The target is a thioredoxin family protein from Myxococcota: MADVELLYFPDCPNVPAAREQLARAFAAVGLAPHWTEVDMSAESVPEHARGYGSPTILIDRCEVTGVAPLGGSSCRVYAGSDLRGAPPLDVIVARLRIASDSGSAEGT

The starting binder is a nanobody: QVQLVESGGGLVQAGGSLRLSCAASGSISDYILAGWYRQAPGKQRELVAAIYSSGRIDYADSVKGRFTLSRDNAKNTVYLQMNSLKPEDTAVYYCNVFDGTTYWGQGTQVTVSS

Modelled complex:
């Protein structure tokens, strides 16, 4: 199963858009929605989740648009996305399909 | 805790219509997604139609123009109007609701005979 994380700051206004976009991506691949939300303002943020803006989607600990963590605590806007506060749907879907195939036997 | 009750499935001839209903029997504060998936024998489950909290509706390409998803917020009910049914629409149809927790209905069989 894919390890999907939504990284966020609680005061970021774009978090609802990211949740919708992620739910849409799960629906597109035929999977029930399932992810972990990581509050990046908390004391116990995992090292791999540090340095991203909000919101950020990681799949198998890789940021879905290919952006490295650069530090800071800014709110992100995604170019080319129909929900500007979230990564483009097709990008998330592609990454989710790849992760799902890696976790299951190759089909025909 | 939420229970989803599906109804409206059955046997219909190609070209016919059915209307599926899914009523939630509990309190759900906000839906992120509500809609329908289907699974034909030997195939993977696939999205049929979903409505999001924003009001956006997505349809699978195979049903677009033939199926219409609608929602009655007062009754916590979603409806799937299925027109121009084809044998390839034969499947078990599952209601799905996600509010941070995933809820599934028990499934209702739709069978379209040629």
């Amino acid at each position: 199963m894919a390890d999907v994380e939504l990284l966020y700051f609680p005061d970021c206004p774009n978090v609802p858009a990211a949740r919708e976009q992620l739910a849409r991506a799960f629906a597109a691949v035929g999977l029930a929605p399932h992810w972990t939300e990581v509050d990046m303002s908390a004391e116990s943020v995992p090292e791999h989740a540090r340095g991203y803006g909000s919101p950020t989607i990681l799949i198998d600990r890789c940021e879905v648009t290919g952006v490295a963590p650069l530090g800071g605590s800014s709110c992100r806007v995604y170019a080319g996305s129909d929900l500007r506060g979230a990564p483009p749907l097709d990008v998330i879907v592609a990454r989710l399909r790849i992760a799902s195939d890696s976790g299951s036997a190759e089909g025909t | 805790q939420v229970q989803l009750v599906e109804s409206g499935g059955g046997l219909v001839q190609a070209g016919g219509s059915l209307r599926l209903s899914c009523a939630a029997s509990g309190s759900i504060s906000d839906y992120i997604l509500a809609g329908w998936y289907r699974q034909a024998p030997g195939k993977q489950r696939e999205l049929v139609a979903a409505i999001y909290s924003s009001g956006r509706i997505d349809y699978a390409d195979s049903v677009k123009g033939r199926f219409t998803l609608s929602r009655d917020n007062a009754k916590n009910t979603v409806y799937l109007q299925m027109n121009s049914l084809k044998p390839e629409d034969t499947a078990v149809y599952y209601c799905n609701v996600f509010d941070g927790t995933t809820y599934w209905g028990q499934g209702t069989q739709v069978t379209v005979s040629s």

The site combines a helical stretch of the target, bearing Arg19, Glu20, Ala23, Arg24 and Ala27, with a loop bearing Ala32, Pro33 and Trp35. The nanobody meets the helix mainly through CDR2 and the loop through CDR3, with help from CDR1 and the framework. Numbering is sequential along each chain, not by an antibody scheme. All structures, and all judgements of whether binding rises, falls or holds, come from computation rather than measurement.

The first mutant changes the binder's leucine 33 to isoleucine and serine 54 to glycine. Leu33 grazes the target's Ala23, and Ser54 hydrogen-bonds to its Glu20. The pair is predicted to weaken binding, and the complex cannot be modelled reliably. Glycine has no hydroxyl to offer Glu20, though either replacement could be responsible.

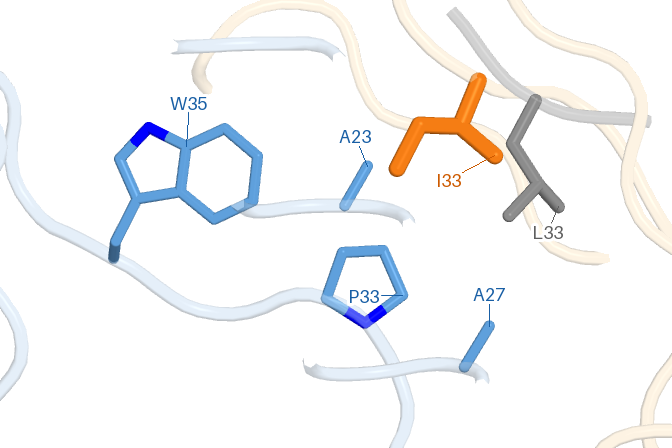
Leucine 33 to isoleucine near the target's Ala23, Ala27, Pro33 and Trp35, with the old side chain gray, the new one orange and target residues blue. Throughout, dashed lines are the polar contacts of just the one model drawn; the discussion ignores those that don't recur across predictions.

Next, arginine 56 goes to glutamate and aspartate 58 to tryptophan. Arg56 forms a salt bridge with the target's Glu20 and lies against Arg24 despite their shared charge, while Asp58 just reaches Arg24. Predicted affinity falls, and the binder's placement becomes uncertain. The charge reversal may turn attraction to Glu20 into repulsion.

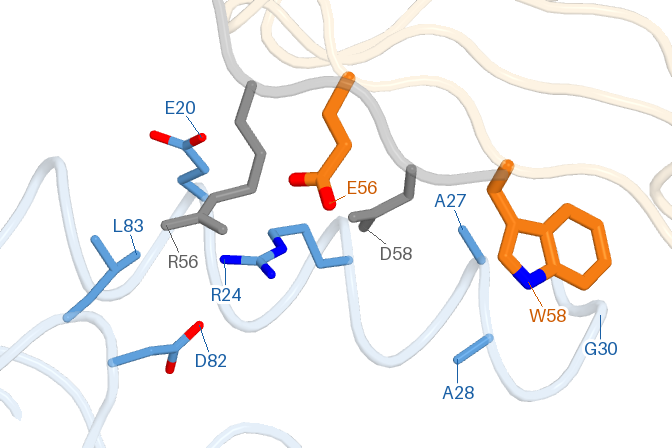
Arginine 56 to glutamate and aspartate 58 to tryptophan, with the target's Glu20, Arg24 and Asp82.

Another mutant takes tyrosine 52 to glycine and aspartate 58 to tyrosine. The Tyr52 ring rests on the target's Glu20, Ala23 and Arg24, the last of which Asp58 brushes. The modelled interface deteriorates, with no dependable arrangement. Removing a ring that covers three helix residues plausibly leaves a gap.

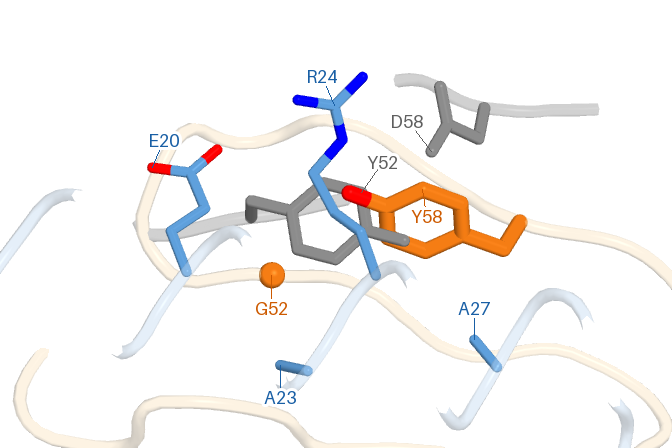
Tyrosine 52 to glycine and aspartate 58 to tyrosine, beside the target's Glu20, Ala23, Arg24 and Ala27.

Tyrosine 52 to asparagine is combined with arginine 56 to lysine and threonine 102 to tyrosine. The first two residues contact the target's helix, and Thr102 hydrogen-bonds to the backbone of its Pro33. The set is predicted to be harmful. With no trustworthy structure and both halves of the interface altered, the cause stays open.

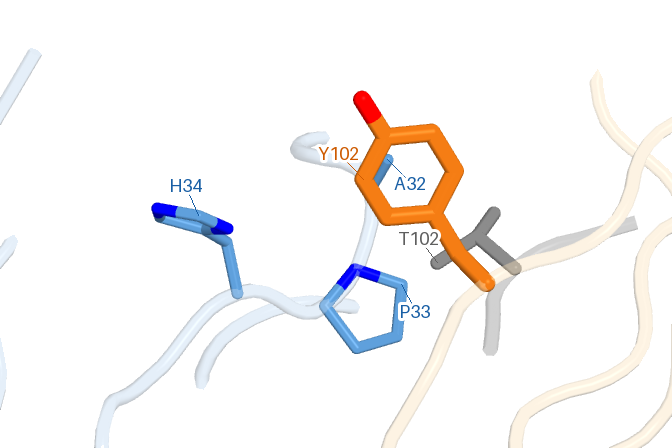
Threonine 102 to tyrosine, with the target's Ala32, Pro33 and His34.

The following mutant changes isoleucine 32 to leucine, serine 54 to threonine and arginine 56 to histidine. Ile32 touches the target's Arg19, and the other two engage Glu20. Predicted binding weakens, and the docking is doubtful. Histidine, shorter and mostly neutral, may be a poor stand-in for the salt bridge.

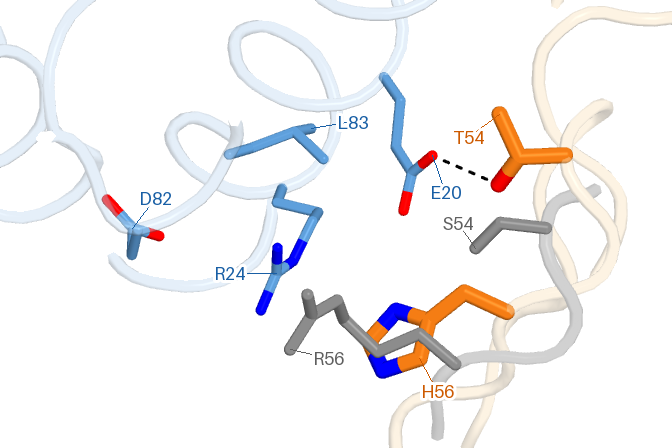
Serine 54 to threonine and arginine 56 to histidine, near the target's Glu20, Arg24 and Asp82.

Aspartate 58 to tryptophan is then tested alone, at the edge of the target's Arg24. It is predicted to weaken binding and yields no reliable complex. A bulky ring may fit poorly here, or the acid near Arg24 may be missed.

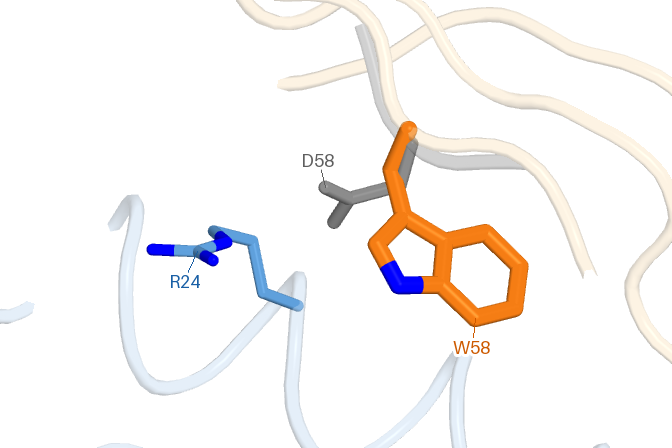
Aspartate 58 to tryptophan, laid onto the earlier design's pose, beside the target's Arg24.

Phenylalanine 98 to histidine alters the binder ring that lies on the target's Pro33 and Trp35. Predicted affinity drops, and the binding geometry is unresolved. These nonpolar rings probably prefer a larger, more hydrophobic partner than imidazole.

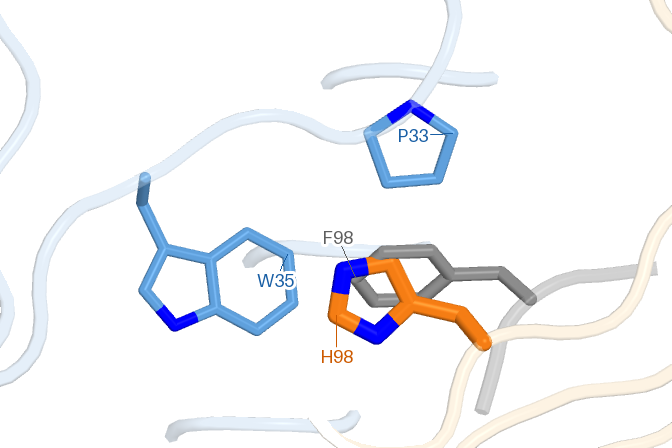
Phenylalanine 98 to histidine, with the target's Pro33 and Trp35.

Leucine 33 to aspartate and tyrosine 52 to aspartate replace two binder residues that meet the target around Ala23. The modelled interface worsens and cannot be placed with confidence. Burying carboxylates against an alanine, with Glu20 nearby, is likely to be costly.

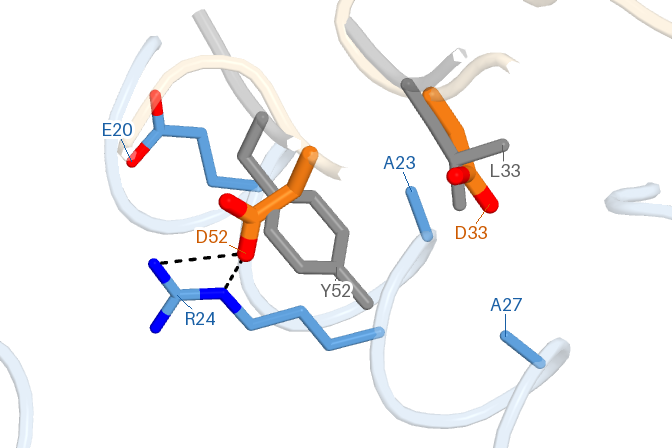
Leucine 33 to aspartate and tyrosine 52 to aspartate, facing the target's Glu20, Ala23, Arg24 and Ala27.

Tyrosine 52 to asparagine returns, with serine 54 to proline and phenylalanine 98 to arginine. The originals respectively cover the target's helix, bond to Glu20, and touch Pro33 and Trp35. The combination is predicted to be harmful, leaving no credible structure. Two aromatic rings and a hydroxyl vanish together, so any of them could matter.

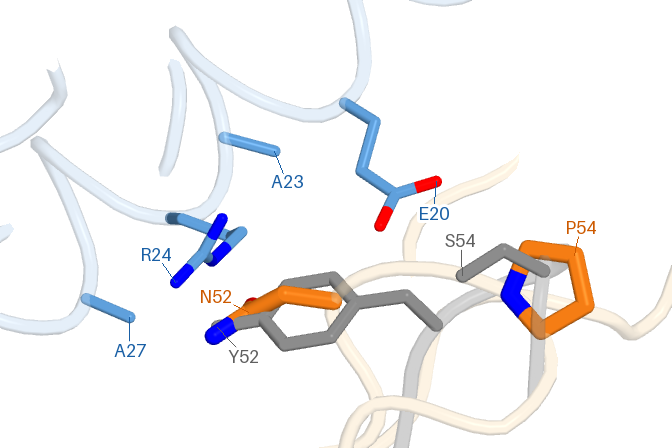
Tyrosine 52 to asparagine and serine 54 to proline, laid onto the earlier design's pose, near the target's Glu20, Ala23 and Arg24.

Serine 53 to alanine changes a binder residue with no lasting target contact. It is predicted to strengthen binding, and this mutant becomes the best design so far. Ala53 also stays clear of the target, but the binder's Ile32 now reaches the target's Trp35. The effect seems indirect, perhaps through the shape of CDR2.

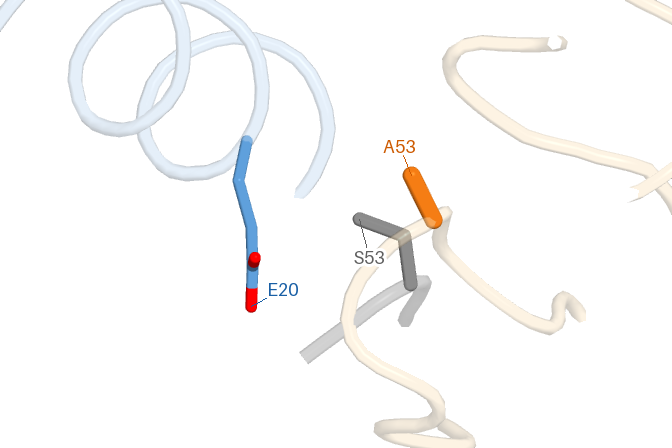
Serine 53 to alanine, with the target's Glu20.

On that background come tyrosine 52 to phenylalanine, asparagine 96 to serine and threonine 102 to serine. Tyr52 covers the target's Glu20, Ala23 and Arg24, while Asn96 skims Pro33 and Thr102 bonds to its backbone. Predicted affinity rises sharply, and all three are carried forward. Phe52 and Ser102 keep their predecessors' contacts, and Ser96 makes no steady one. The binder's Ser54 adds a backbone hydrogen bond to Glu20, while Ile32 leaves Trp35 and Arg56 loses its bridge to Glu20. Shedding the tyrosine hydroxyl may let the ring settle better, but no replacement can be credited alone.

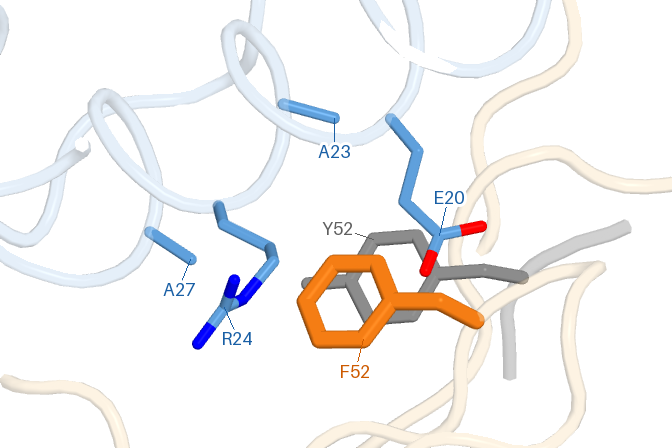
Tyrosine 52 to phenylalanine, against the target's Glu20, Ala23, Arg24 and Ala27.

The next mutant has leucine 33 to phenylalanine, arginine 56 to lysine and aspartate 58 to serine. In the best design so far, Leu33 lightly touches the target's Ala23, Ala27 and Pro33, Arg56 pairs with Asp82, and Asp58 pairs with Arg24. Binding is predicted to weaken. Phe33 rests on the target's Pro33 and Lys56 keeps arginine's contacts, but Ser58 only grazes Ala27 and the binder's Ser102 loses its hydrogen bond. Giving up the Arg24 salt bridge with little in return may contribute.

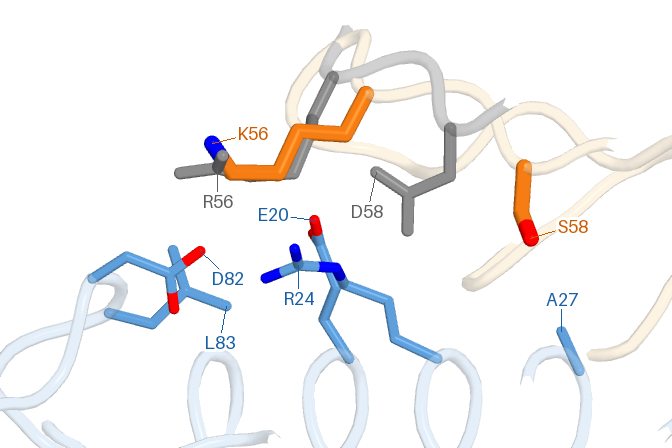
Arginine 56 to lysine and aspartate 58 to serine, with the target's Arg24, Ala27 and Asp82.

Aspartate 30 to glycine is paired with aspartate 58 to glutamate. The binder's Asp30 has no steady contact, whereas Asp58 bridges to the target's Arg24. The modelled interface improves, giving a new best design so far. The glycine makes no steady contact either, and Glu58 trades the bridge for packing on the target's Ala27 and Ala28. The binder's Leu47 now meets the target's Gly30, adding a hydrogen bond between backbones, though Ser102 loses its bond. Closer fit at the helix end may outweigh these losses, but the two replacements are not tested separately.

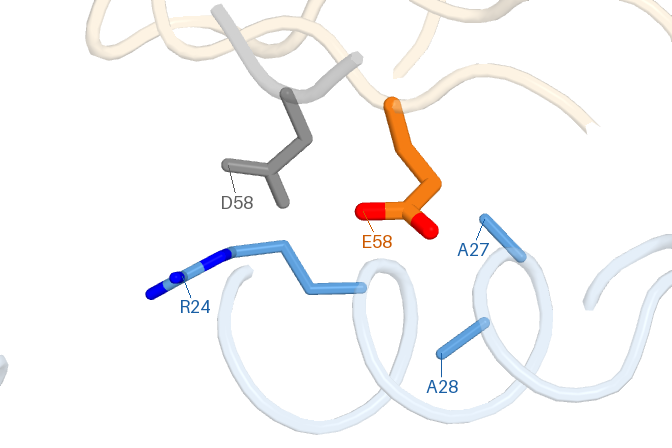
Aspartate 58 to glutamate, near the target's Arg24, Ala27 and Ala28.

Isoleucine 32 to leucine, arginine 56 to glycine and phenylalanine 98 to leucine follow. Ile32 touches the target's Arg19, Arg56 meets Arg24 and Asp82, and Phe98 covers Pro33 and Trp35. Predicted affinity falls. Leu32 spreads onto Glu20, Ala23 and Trp35, Leu98 keeps both partners and Phe52 reaches Ala27, yet Gly56 loses contact and the binder's Leu33 leaves the target's Pro33. The extra packing apparently cannot offset losses such as the Asp82 salt bridge.

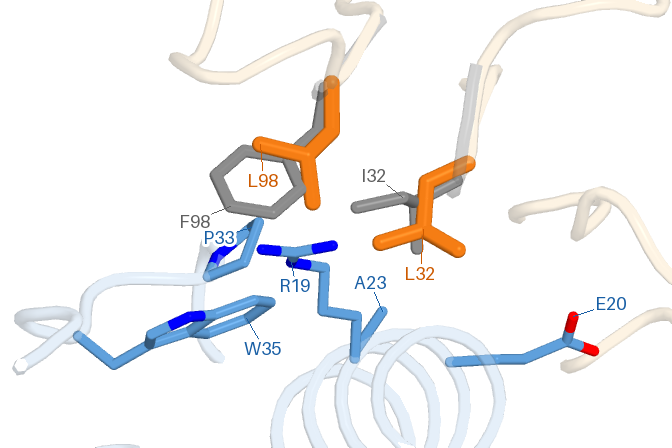
Isoleucine 32 to leucine and phenylalanine 98 to leucine, with the target's Arg19, Pro33 and Trp35.

Phenylalanine 98 to tyrosine adds a hydroxyl to the ring on the target's Pro33 and Trp35. It is predicted to be harmless but no help, and Phe98 stays. Tyrosine keeps both contacts, suggesting that a six-membered aromatic ring suits this patch. Elsewhere, the binder's Arg56 switches from Asp82 to Glu20, and Glu58 leaves Ala28.

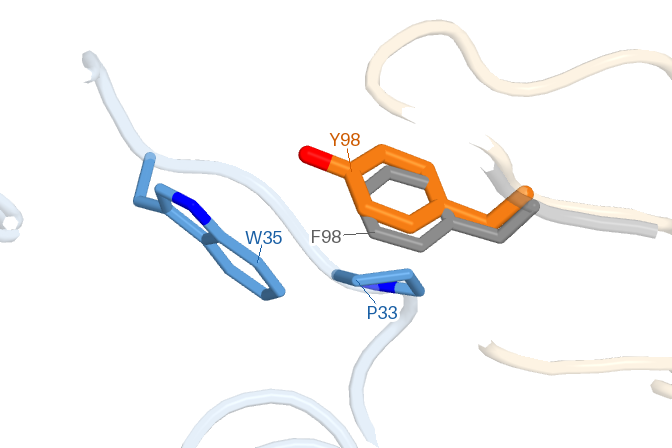
Phenylalanine 98 to tyrosine, beside the target's Pro33 and Trp35.

Isoleucine 32 to leucine is now joined by leucine 33 to phenylalanine and glutamate 58 to tyrosine. The old residues touch, in order, the target's Arg19, its Pro33, and its Ala27 and Ala28. The modelled interface deteriorates greatly. All those contacts survive and Leu32 adds Trp35, but the binder's Leu47 loses its backbone bond to the target's Gly30. The larger rings may shift the binder, although the contacts hardly explain so large a drop.

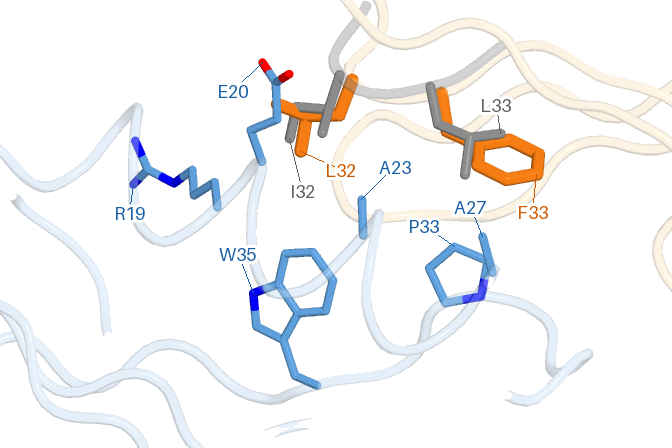
Isoleucine 32 to leucine and leucine 33 to phenylalanine, near the target's Arg19, Ala23, Pro33 and Trp35.

Another mutant combines leucine 33 to phenylalanine, phenylalanine 52 to tyrosine and arginine 56 to glutamate. Leu33 rests on the target's Pro33, Phe52 on its helix, and Arg56 pairs with Asp82. Predicted affinity falls steeply, and no reliable complex emerges. Repulsion between Glu56 and the target's nearby acids is one plausible cause.

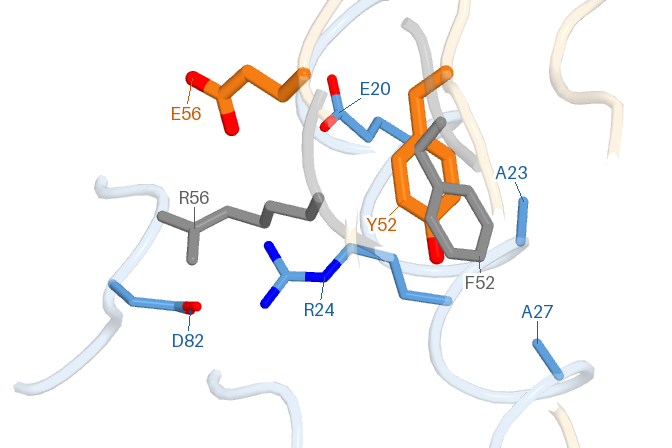
Phenylalanine 52 to tyrosine and arginine 56 to glutamate, with the target's Glu20, Arg24 and Asp82.

Isoleucine 32 to phenylalanine comes with serine 54 to asparagine. Ile32 lies on the target's Arg19, and Ser54 bonds to Glu20 through both side chain and backbone. The pair is predicted to be very harmful, and the docking becomes uncertain. Either larger side chain could crowd this part of the helix.

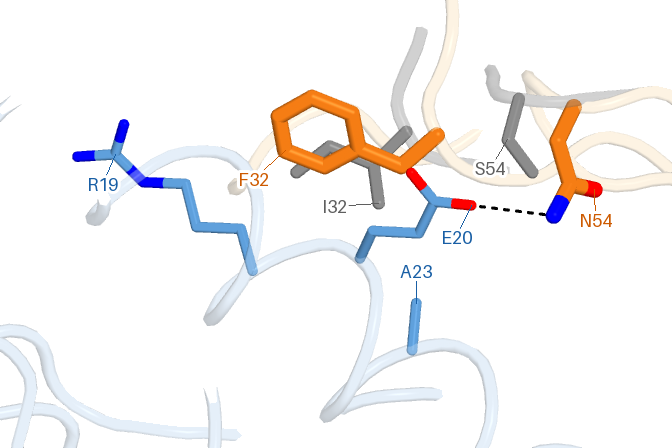
Isoleucine 32 to phenylalanine and serine 54 to asparagine, beside the target's Arg19, Glu20 and Ala23.

The best design overall carries Gly30, Phe52, Ala53, Glu58, Ser96 and Ser102. It is predicted to bind far better than the start, through a confidently modelled interface.

Its sequence is: QVQLVESGGGLVQAGGSLRLSCAASGSISGYILAGWYRQAPGKQRELVAAIFASGRIEYADSVKGRFTLSRDNAKNTVYLQMNSLKPEDTAVYYCSVFDGTSYWGQGTQVTVSS

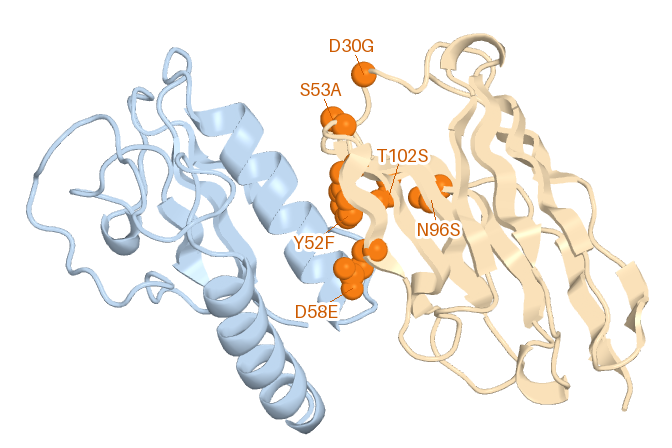
The final complex, with the target pale blue, the binder pale orange and side chains that differ from the start as orange spheres.

On the target's helix, the predictions favor phenylalanine at binder position 52 over Glu20, Ala23 and Arg24, a small serine at 54 bonding to Glu20, and arginine at 56 within reach of Asp82 or Glu20. Ile32 covers the target's Arg19, and the long, flexible Glu58 lies on Ala27 and Ala28. The target's loop favors hydrophobic partners: phenylalanine or tyrosine at 98 for Pro33 and Trp35, Leu33 for Pro33, and the framework's Tyr37 and Trp104 for Ala32, with Leu47 bonding to the backbone of Gly30. Alanine at binder position 53 is favored without touching the target.

The predictions argue against tryptophan at 58 and histidine at 98. Less firmly, since these come only in combinations, they also disfavor small or polar residues at 52, an acid or glycine at 56, replacements of Ser54, and aromatic rings at 32 or 33.